Q: Which surface of the target, a phosphopantetheine-binding protein from Pseudomonadota, does this nanobody cover? Numbering is sequential along each chain, not by an antibody scheme.

Target: MNETVLLRCIGKTAPYISSFSLDDRFVDLDFDSLRFIQLIVQLEHALGVEFDDEKLNPTSFERIGDLLAYLETLTPSAASAPEKNSLGQDQ

Starting binder: QVQLVESGGGLVQSGDSLRLSCTASGRGGPMLDVGWYRQAPGKRRELVADILDNGVTIYADSVKGRFTISRDNTKDTVYLQMNSLKPEDTAVYYCNAEIEGLEPSYWGKGTQVTVSS

Backbone model:
């Protein structure tokens, strides 16, 4: 599931955040531009996607849930999840 | 072959508490990232809570403040403490876990939680 991959990538990229949710804003989690680009690179790798150039900007997404919605447009995970991230039991 | 085993589900009344447990069965390696998901009839499976190997926790907005995910490394078990349960928490709850040395993640069979008003 894209949601699982996204949230786990955020937690690994920003381990100083002890707890978070989809409704949190990136600015409130101390996500700077460098950390945001690192997150994008990790997501592109994990999901096998490429972000549109205009979306590489941290101001493109206010909340974590906004980024999830964008990822859903790049991979239709509701119809087919990446095999490695939803291994063995399609749901 | 690895199977995740959920336990602790049941029928309870609004306001009650339950604690779910998730552990790996079979080829038991340490669980790394572990999450709880739920699916109500006719709805998509949704995140409830996730706990990463590094200790970071993640919650759905709808359960924040009521549910707590935790880990007992000595038992290789992850718990979901569900307090102040509401009828809208009624769902099948699934464990998803990454197992060290295996495929990225596995799903359990699920455990039913039913909350009556």
């Amino acid at each position: 599931m894209n949601e699982t991959v996204l949230l786990r990538c955020i937690g690994k990229t920003a381990p100083y955040i002890s707890s978070f949710s989809l409704d949190d804003r990136f600015v409130d989690l101390d996500f700077d531009s460098l950390r945001f680009i690192q997150l994008i690179v990790q997501l592109e790798h994990a999901l096998g996607v490429e972000f549109d150039d205009e979306k590489l900007n941290p101001t493109s997404f206010e909340r974590i849930g906004d980024l999830l919605a964008y990822l859903e447009t790049l991979t239709p995970s509701a119809a087919s999840a990446p095999e490695k991230n939803s291994l063995g039991q399609d749901q | 072959q690895v199977q995740l085993v959920e336990s602790g589900g049941g029928l309870v009344q609004s306001g009650d508490s339950l604690r779910l447990s998730c552990t790996a069965s079979g080829r038991g390696g340490p669980m790394l990232d572990v999450g709880w998901y739920r699916q109500a009839p006719g709805k998509r499976r949704e995140l409830v809570a996730d706990i990463l190997d590094n200790g970071v926790t993640i919650y759905a907005d709808s359960v924040k403040g009521r549910f707590t995910i935790s880990r007992d490394n000595t038992k290789d078990t992850v718990y979901l403490q569900m307090n102040s349960l509401k009828p809208e928490d009624t769902a099948v709850y699934y464990c998803n876990a990454e197992i060290e040395g295996l495929e990225p993640s596995y799903w359990g069979k699920g455990t039913q939680v039913t909350v009556s008003s």

A: It covers a helix bearing the target's L7, R8, G11 and K12, and the following loop through P15, S18, S19 and F20. The binder meets them mostly with CDR2, helped by CDR1, CDR3 and the framework. Every structure and binding outcome here is computed, not measured.

Q: The first mutant has P104->D and S105->D, in the binder's CDR3, where neither residue steadily touches the target. True or false: it is predicted to bind less tightly than the start.

A: False; predicted binding is roughly equal. Neither aspartate finds a lasting partner, so the added charge apparently goes unused. The start remains the running best.

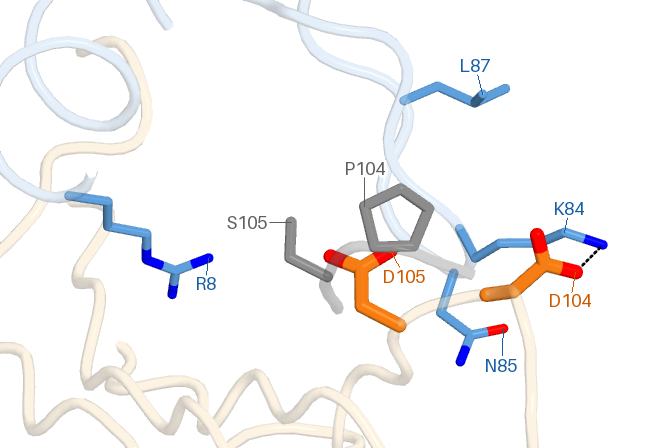
P104->D and S105->D near the target's R8, K84, N85 and L87, with old side chains gray, new ones orange and target residues blue. Throughout, dashed lines are the polar contacts of just the one model drawn; the discussion ignores those that don't recur across predictions.

Q: In CDR2, V56 rests on the target's P15 and F20, and I58 on L7 and F20. Do V56->F and I58->F compromise recognition?

A: Yes, predicted recognition is compromised, and no reliable pose emerges. Two neighboring rings may crowd this hydrophobic patch, though either alone could be responsible.

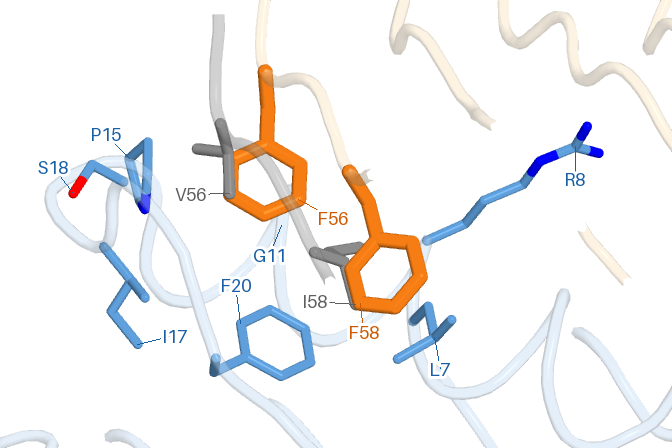
V56->F and I58->F with the target's L7, P15 and F20.

Q: Also in CDR2, L52 lies against the target's R8 and G11, while Y59 pairs backbones with F20. Is L52->F with Y59->F a downgrade?

A: Yes, a large predicted downgrade, with placement uncertain. Phenylalanine keeps Y59's backbone and ring, so suspicion falls on position 52, where a rigid ring may fit the helix poorly.

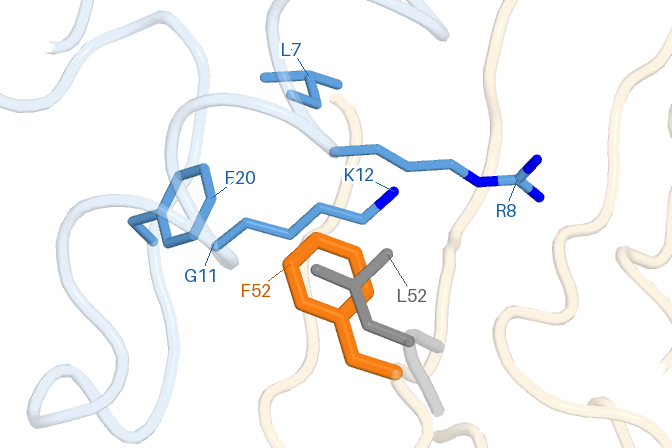
L52->F with the target's R8, G11 and K12.

Q: CDR2's D50 forms a salt bridge with the target's R8, and Y59 hydrogen-bonds to F20. Does D50->S with Y59->E enhance affinity?

A: No, predicted affinity is diminished. E59 keeps the backbone bond, but S50 has no steady contact. Losing the salt bridge is a plausible cost.

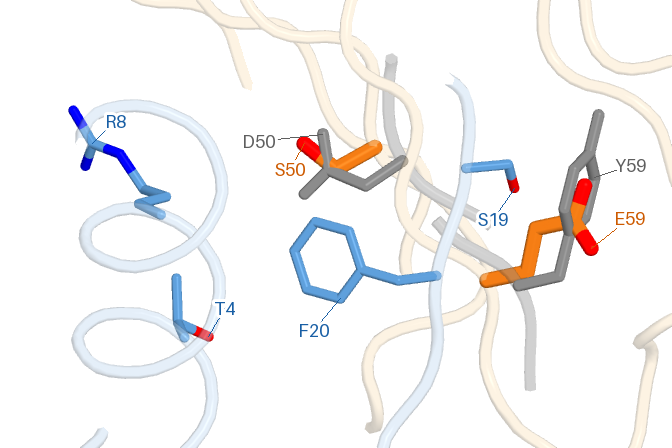
D50->S and Y59->E with the target's R8, S19 and F20.

Q: Do D50->Q and V56->S, at the residues facing the target's R8 and its P15 and F20, disrupt association?

A: Yes, predicted association is badly disrupted, leaving no dependable pose. Glutamine lacks the charge and serine offers little hydrophobic surface; either loss could matter.

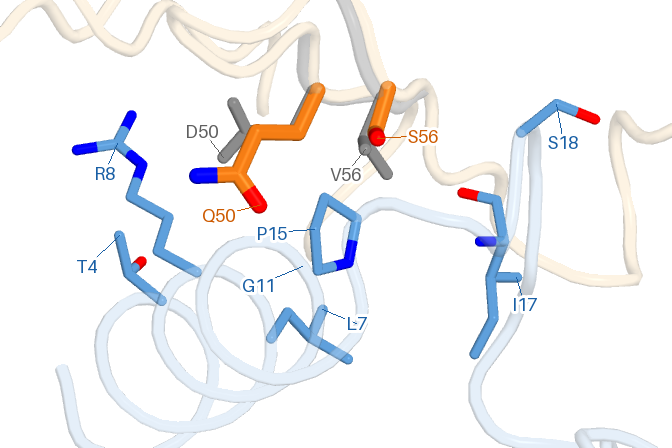
D50->Q and V56->S, laid onto the earlier pose, with the target's L7, R8 and P15.

Q: CDR1's V34 grazes the target's R8, and L52 covers R8 and G11. Verdict on V34->A with L52->A?

A: Strongly detrimental in the prediction, with no settled pose. Alanine probably cannot fill the space leucine occupies over glycine, though trimming V34 may also contribute.

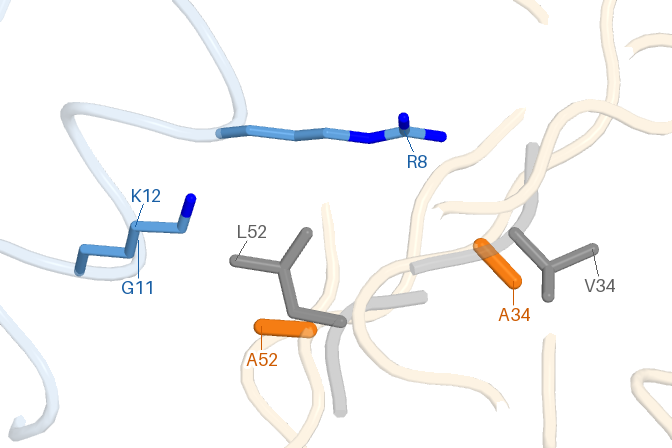
V34->A and L52->A with the target's R8, G11 and K12.

Q: Y59 bonds to the target's F20, while CDR3's E103 has no regular partner. True or false: Y59->G with E103->D is predicted to bind less tightly than the running best.

A: False; predicted binding is about equal, and the running best stands. G59 keeps the backbone bond and D103 stays unengaged, though the binder's T57 loses a hydrogen bond to S19. The tyrosine ring appears dispensable.

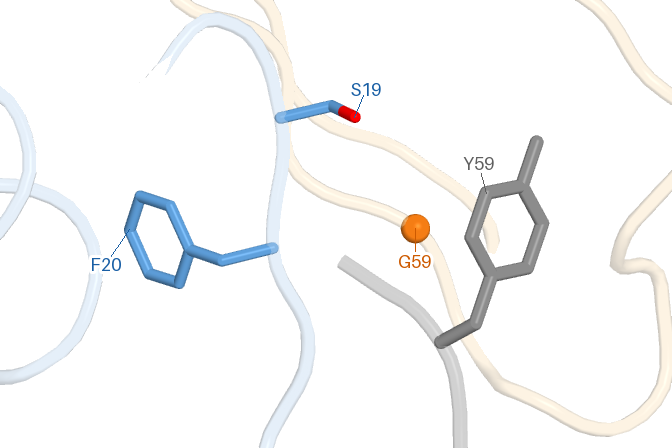
Y59->G with the target's S19 and F20.

Q: The target's R8 has a salt bridge with D50 and a hydrogen bond with CDR3's N96. Do D50->W and N96->H compromise recognition?

A: No, predicted recognition is essentially unaffected, so neither is kept. W50 lies against R8, while H96 loses steady contact. The binder's D33 gains a salt bridge to R8, and its K64 a hydrogen bond to S21. These may compensate, as an aromatic ring suits arginine's flat, charged tip.

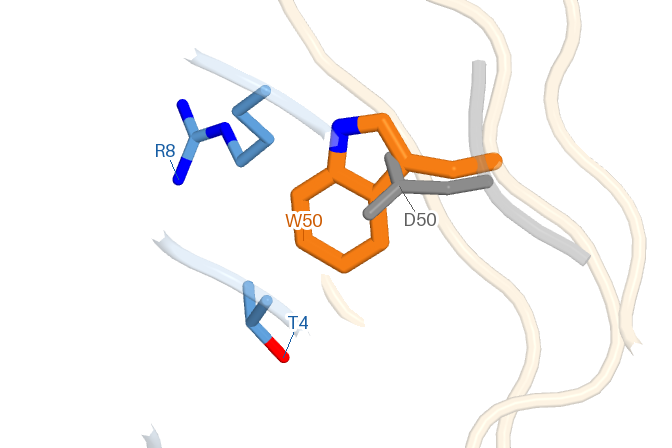
D50->W with the target's T4 and R8.

Q: L52 sits on the target's R8 and G11, and CDR2's G55 brushes S18. Should L52->P with G55->N count as a downgrade?

A: Yes, a steep predicted downgrade, without a trustworthy pose. Proline constrains the backbone and asparagine is less flexible than glycine, so the CDR2 turn may distort.

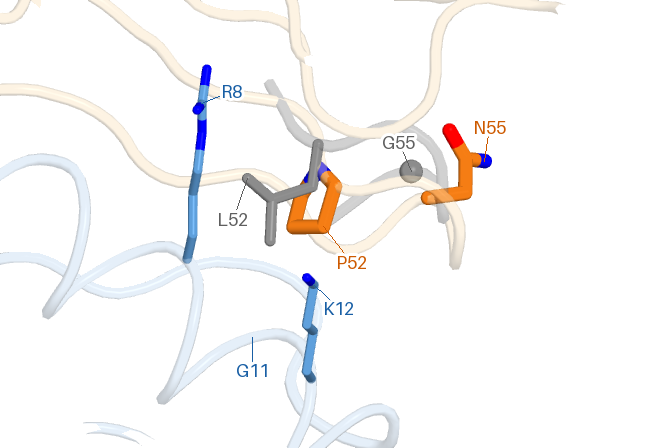
L52->P and G55->N with the target's R8, G11 and K12.

Q: At those same positions, does L52->F with G55->L enhance affinity?

A: No, predicted affinity is greatly diminished and the pose is unresolved. Both mutants carrying F52 fare badly, suggesting a poor fit, though losing the glycine could also hurt.

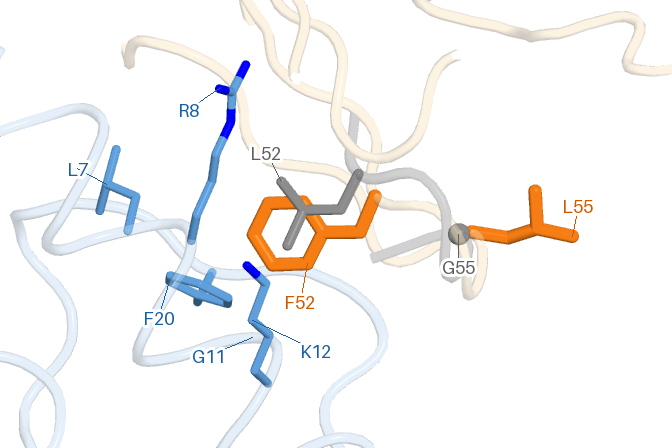
L52->F and G55->L with the target's R8, G11 and F20.

Q: Y59 hydrogen-bonds to the target's F20, and N96 to R8. Do Y59->H and N96->W disrupt association?

A: Yes, predicted association is disrupted, with no clear placement. Since position 59 tolerates even glycine, tryptophan's bulk near R8 is the likelier cause.

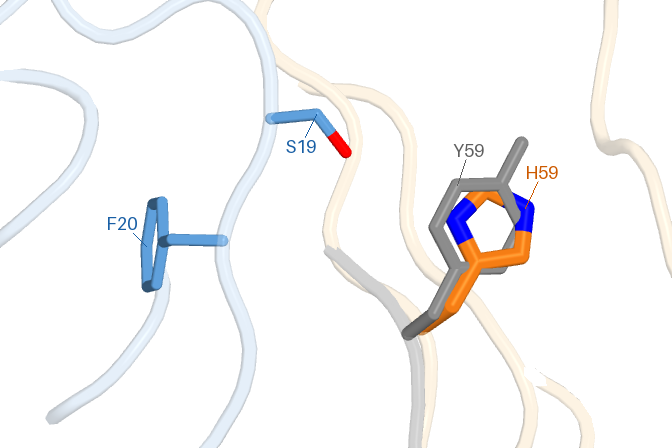
Y59->H, laid onto the earlier pose, with the target's S19 and F20.

Q: CDR2's T57 pairs backbones with the target's S18 and F20 and also hydrogen-bonds to S18 and S19. S105 has no steady contact. Verdict on T57->K with S105->D?

A: Beneficial, as predicted binding improves; both changes enter the running best. K57 keeps the backbone pairing and trades the other bonds for packing on S19, which Y59 now also touches. D105 only skims R8. S105->D made no evident difference alongside P104->D, so lysine may matter more, but neither change is isolated.

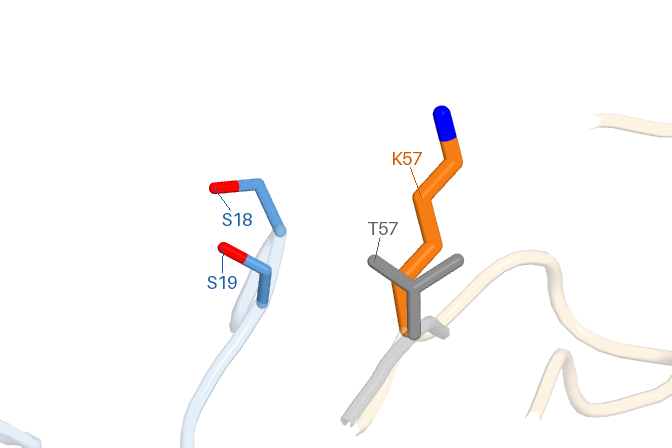
T57->K with the target's S18 and S19.

Q: D50 pairs with the target's R8, and CDR2's N54 hydrogen-bonds to G11's backbone. True or false: D50->S with N54->S is predicted to bind less tightly than the running best.

A: True, far less tightly in the prediction, with no reliable pose. The short serines probably reach neither partner, loosening the hold on the helix.

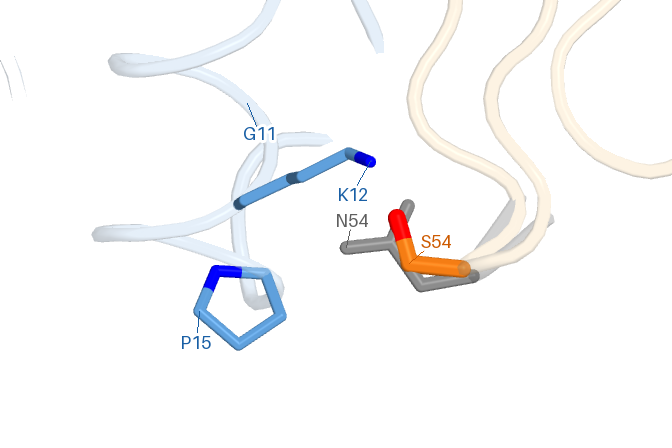
N54->S, laid onto the earlier pose, with the target's G11, K12 and P15.

Q: L52 covers the target's R8 and G11, and D105 skims R8. Do L52->W and D105->S compromise recognition?

A: Yes, predicted recognition is severely compromised, and placement is uncertain. The start manages with S105, so an oversized residue at 52 is the stronger suspect.

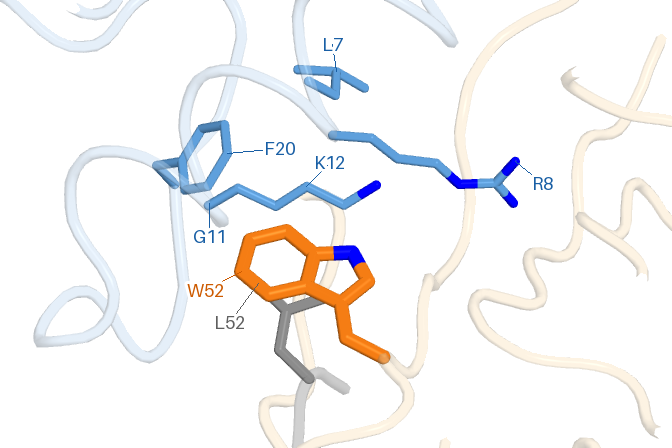
L52->W with the target's R8, G11 and F20.

Q: V34 grazes the target's R8, and I58 contacts L7 and F20. Is V34->T with I58->F a downgrade from the running best?

A: No, a large predicted upgrade, and both changes are carried forward. F58 keeps L7 and F20 and reaches S21 and L22, while T34 still only grazes R8. In the framework, Y37 gains packing on M1, and L47 on E3 and L7. The ring probably fills the space between helix and loop, though T34 may help. This points to V56->F as the earlier problem.

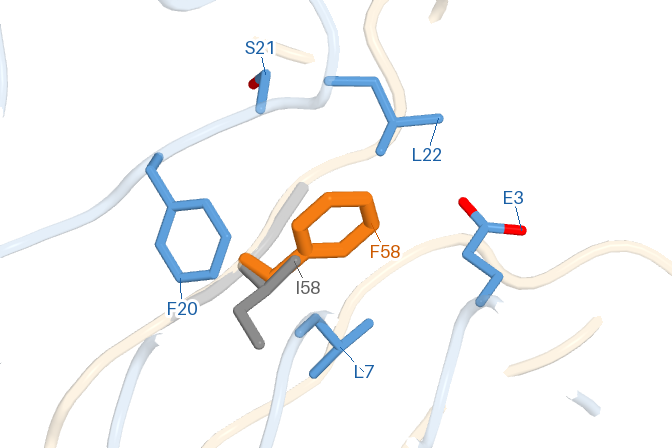
I58->F, with the old binder laid onto the new pose, and the target's L7, F20, S21 and L22.

Q: CDR1's D33 lies against the target's R8 and forms a salt bridge with K12; N96 now only brushes R8. Does D33->P with N96->S enhance affinity?

A: No, predicted affinity falls sharply, with no dependable pose. Proline removes K12's charged partner and may bend CDR1, which likely outweighs the change at 96.

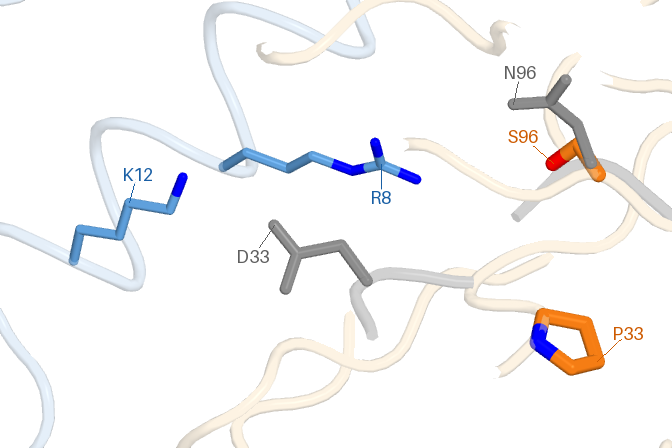
D33->P and N96->S, laid onto the earlier pose, with the target's R8 and K12.

Q: D33 holds the target's R8 and K12, and N54 holds G11's backbone. Do D33->G and N54->S disrupt association?

A: Yes, predicted association is heavily disrupted and the pose is unsettled. Both changes probably remove polar links to the helix, and their effects cannot be separated.

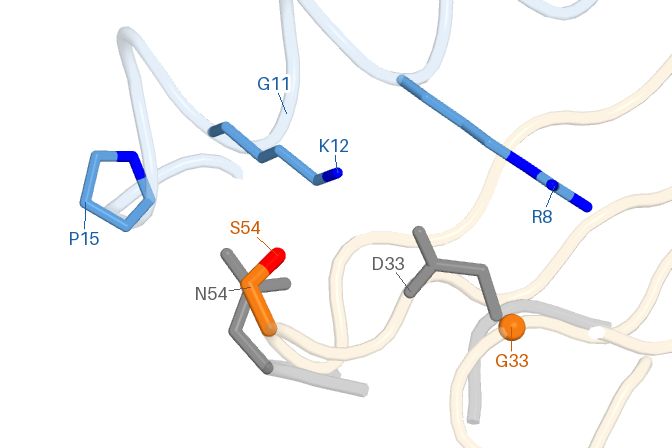
D33->G and N54->S, laid onto the earlier pose, with the target's R8, G11 and K12.

Q: L52 meets the target's R8 and G11, while F58 spans L7, F20, S21 and L22. Verdict on L52->W with F58->Y?

A: Strongly detrimental in the prediction, and the pose shifts. W52 touches L7, R8 and F20 but leaves G11, and Y58 loses L22. The binder's D33 stops packing on R8, and Y37 loses M1 and T4. Tryptophan may pry the binder out of position, while tyrosine's hydroxyl may suit the hydrophobic site poorly.

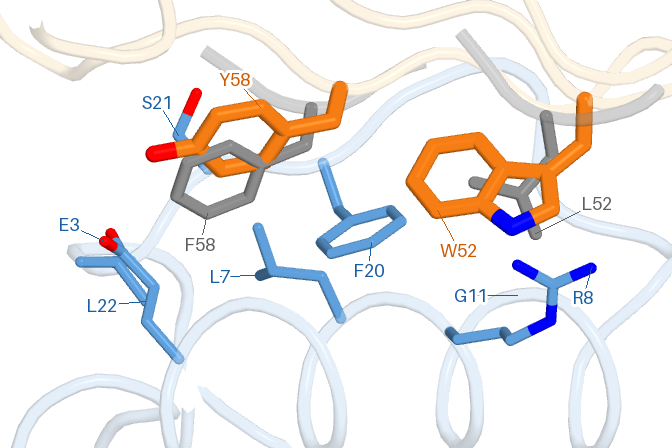
L52->W and F58->Y with the target's L7, R8, F20 and L22.

Q: G55 brushes the target's S18, and F58 reaches from L7 to L22. True or false: G55->T with F58->I is predicted to bind less tightly than the running best.

A: True, predicted binding is much weaker, with no credible pose. Isoleucine presumably gives up the ring's reach, and branched threonine may strain the turn.

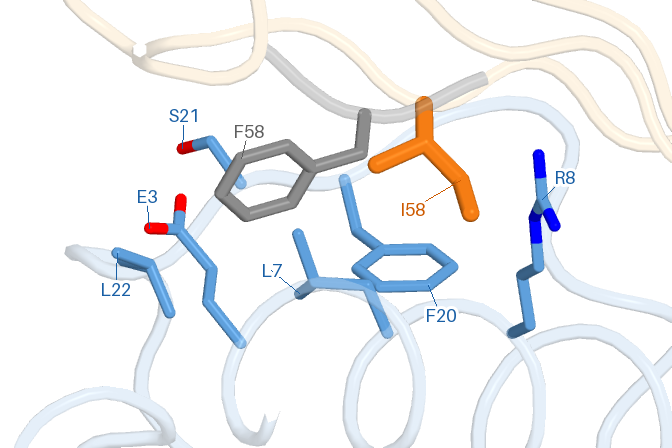
F58->I with the target's L7, F20, S21 and L22.

Q: Which design is best overall?

A: The one with V34->T, T57->K, I58->F and S105->D. It is predicted to bind far better than the start, with a confidently modelled interface.

Its sequence: QVQLVESGGGLVQSGDSLRLSCTASGRGGPMLDTGWYRQAPGKRRELVADILDNGVKFYADSVKGRFTISRDNTKDTVYLQMNSLKPEDTAVYYCNAEIEGLEPDYWGKGTQVTVSS

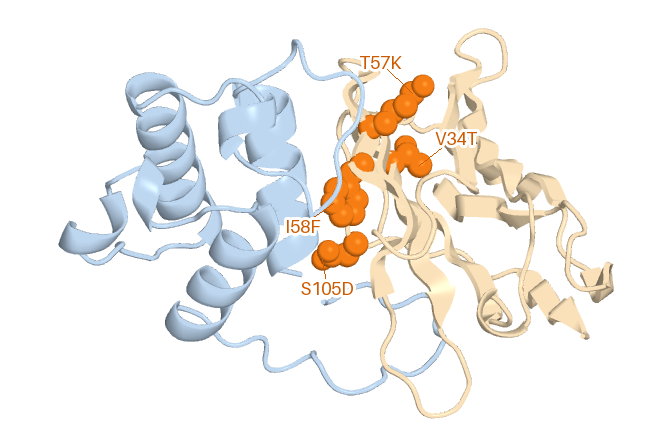
The final complex, with the target pale blue, the binder pale orange and side chains that differ from the start as orange spheres.

Q: What does this target want from a binder?

A: The predictions favor a CDR2 that pairs backbones with the target's loop through binder positions 57 and 59, where side chains have some freedom. They favor phenylalanine at 58 against the target's L7, F20 and L22, compact valine at 56, and leucine at 52 over R8 and G11. The binder's Y37 and L47 cover the start of the helix.

The target's R8 and K12 suit acidic partners at binder positions 50 and 33, although tryptophan at 50 is tolerated alongside H96. Asparagine at 54 bonds to G11's backbone, and glycine appears safest at 55.

Because changes come in pairs, individual effects are inferred. Still, the predictions argue against resizing L52 or V56, replacing G55, removing D33, shortening N54, or leaving a small neutral side chain at 50.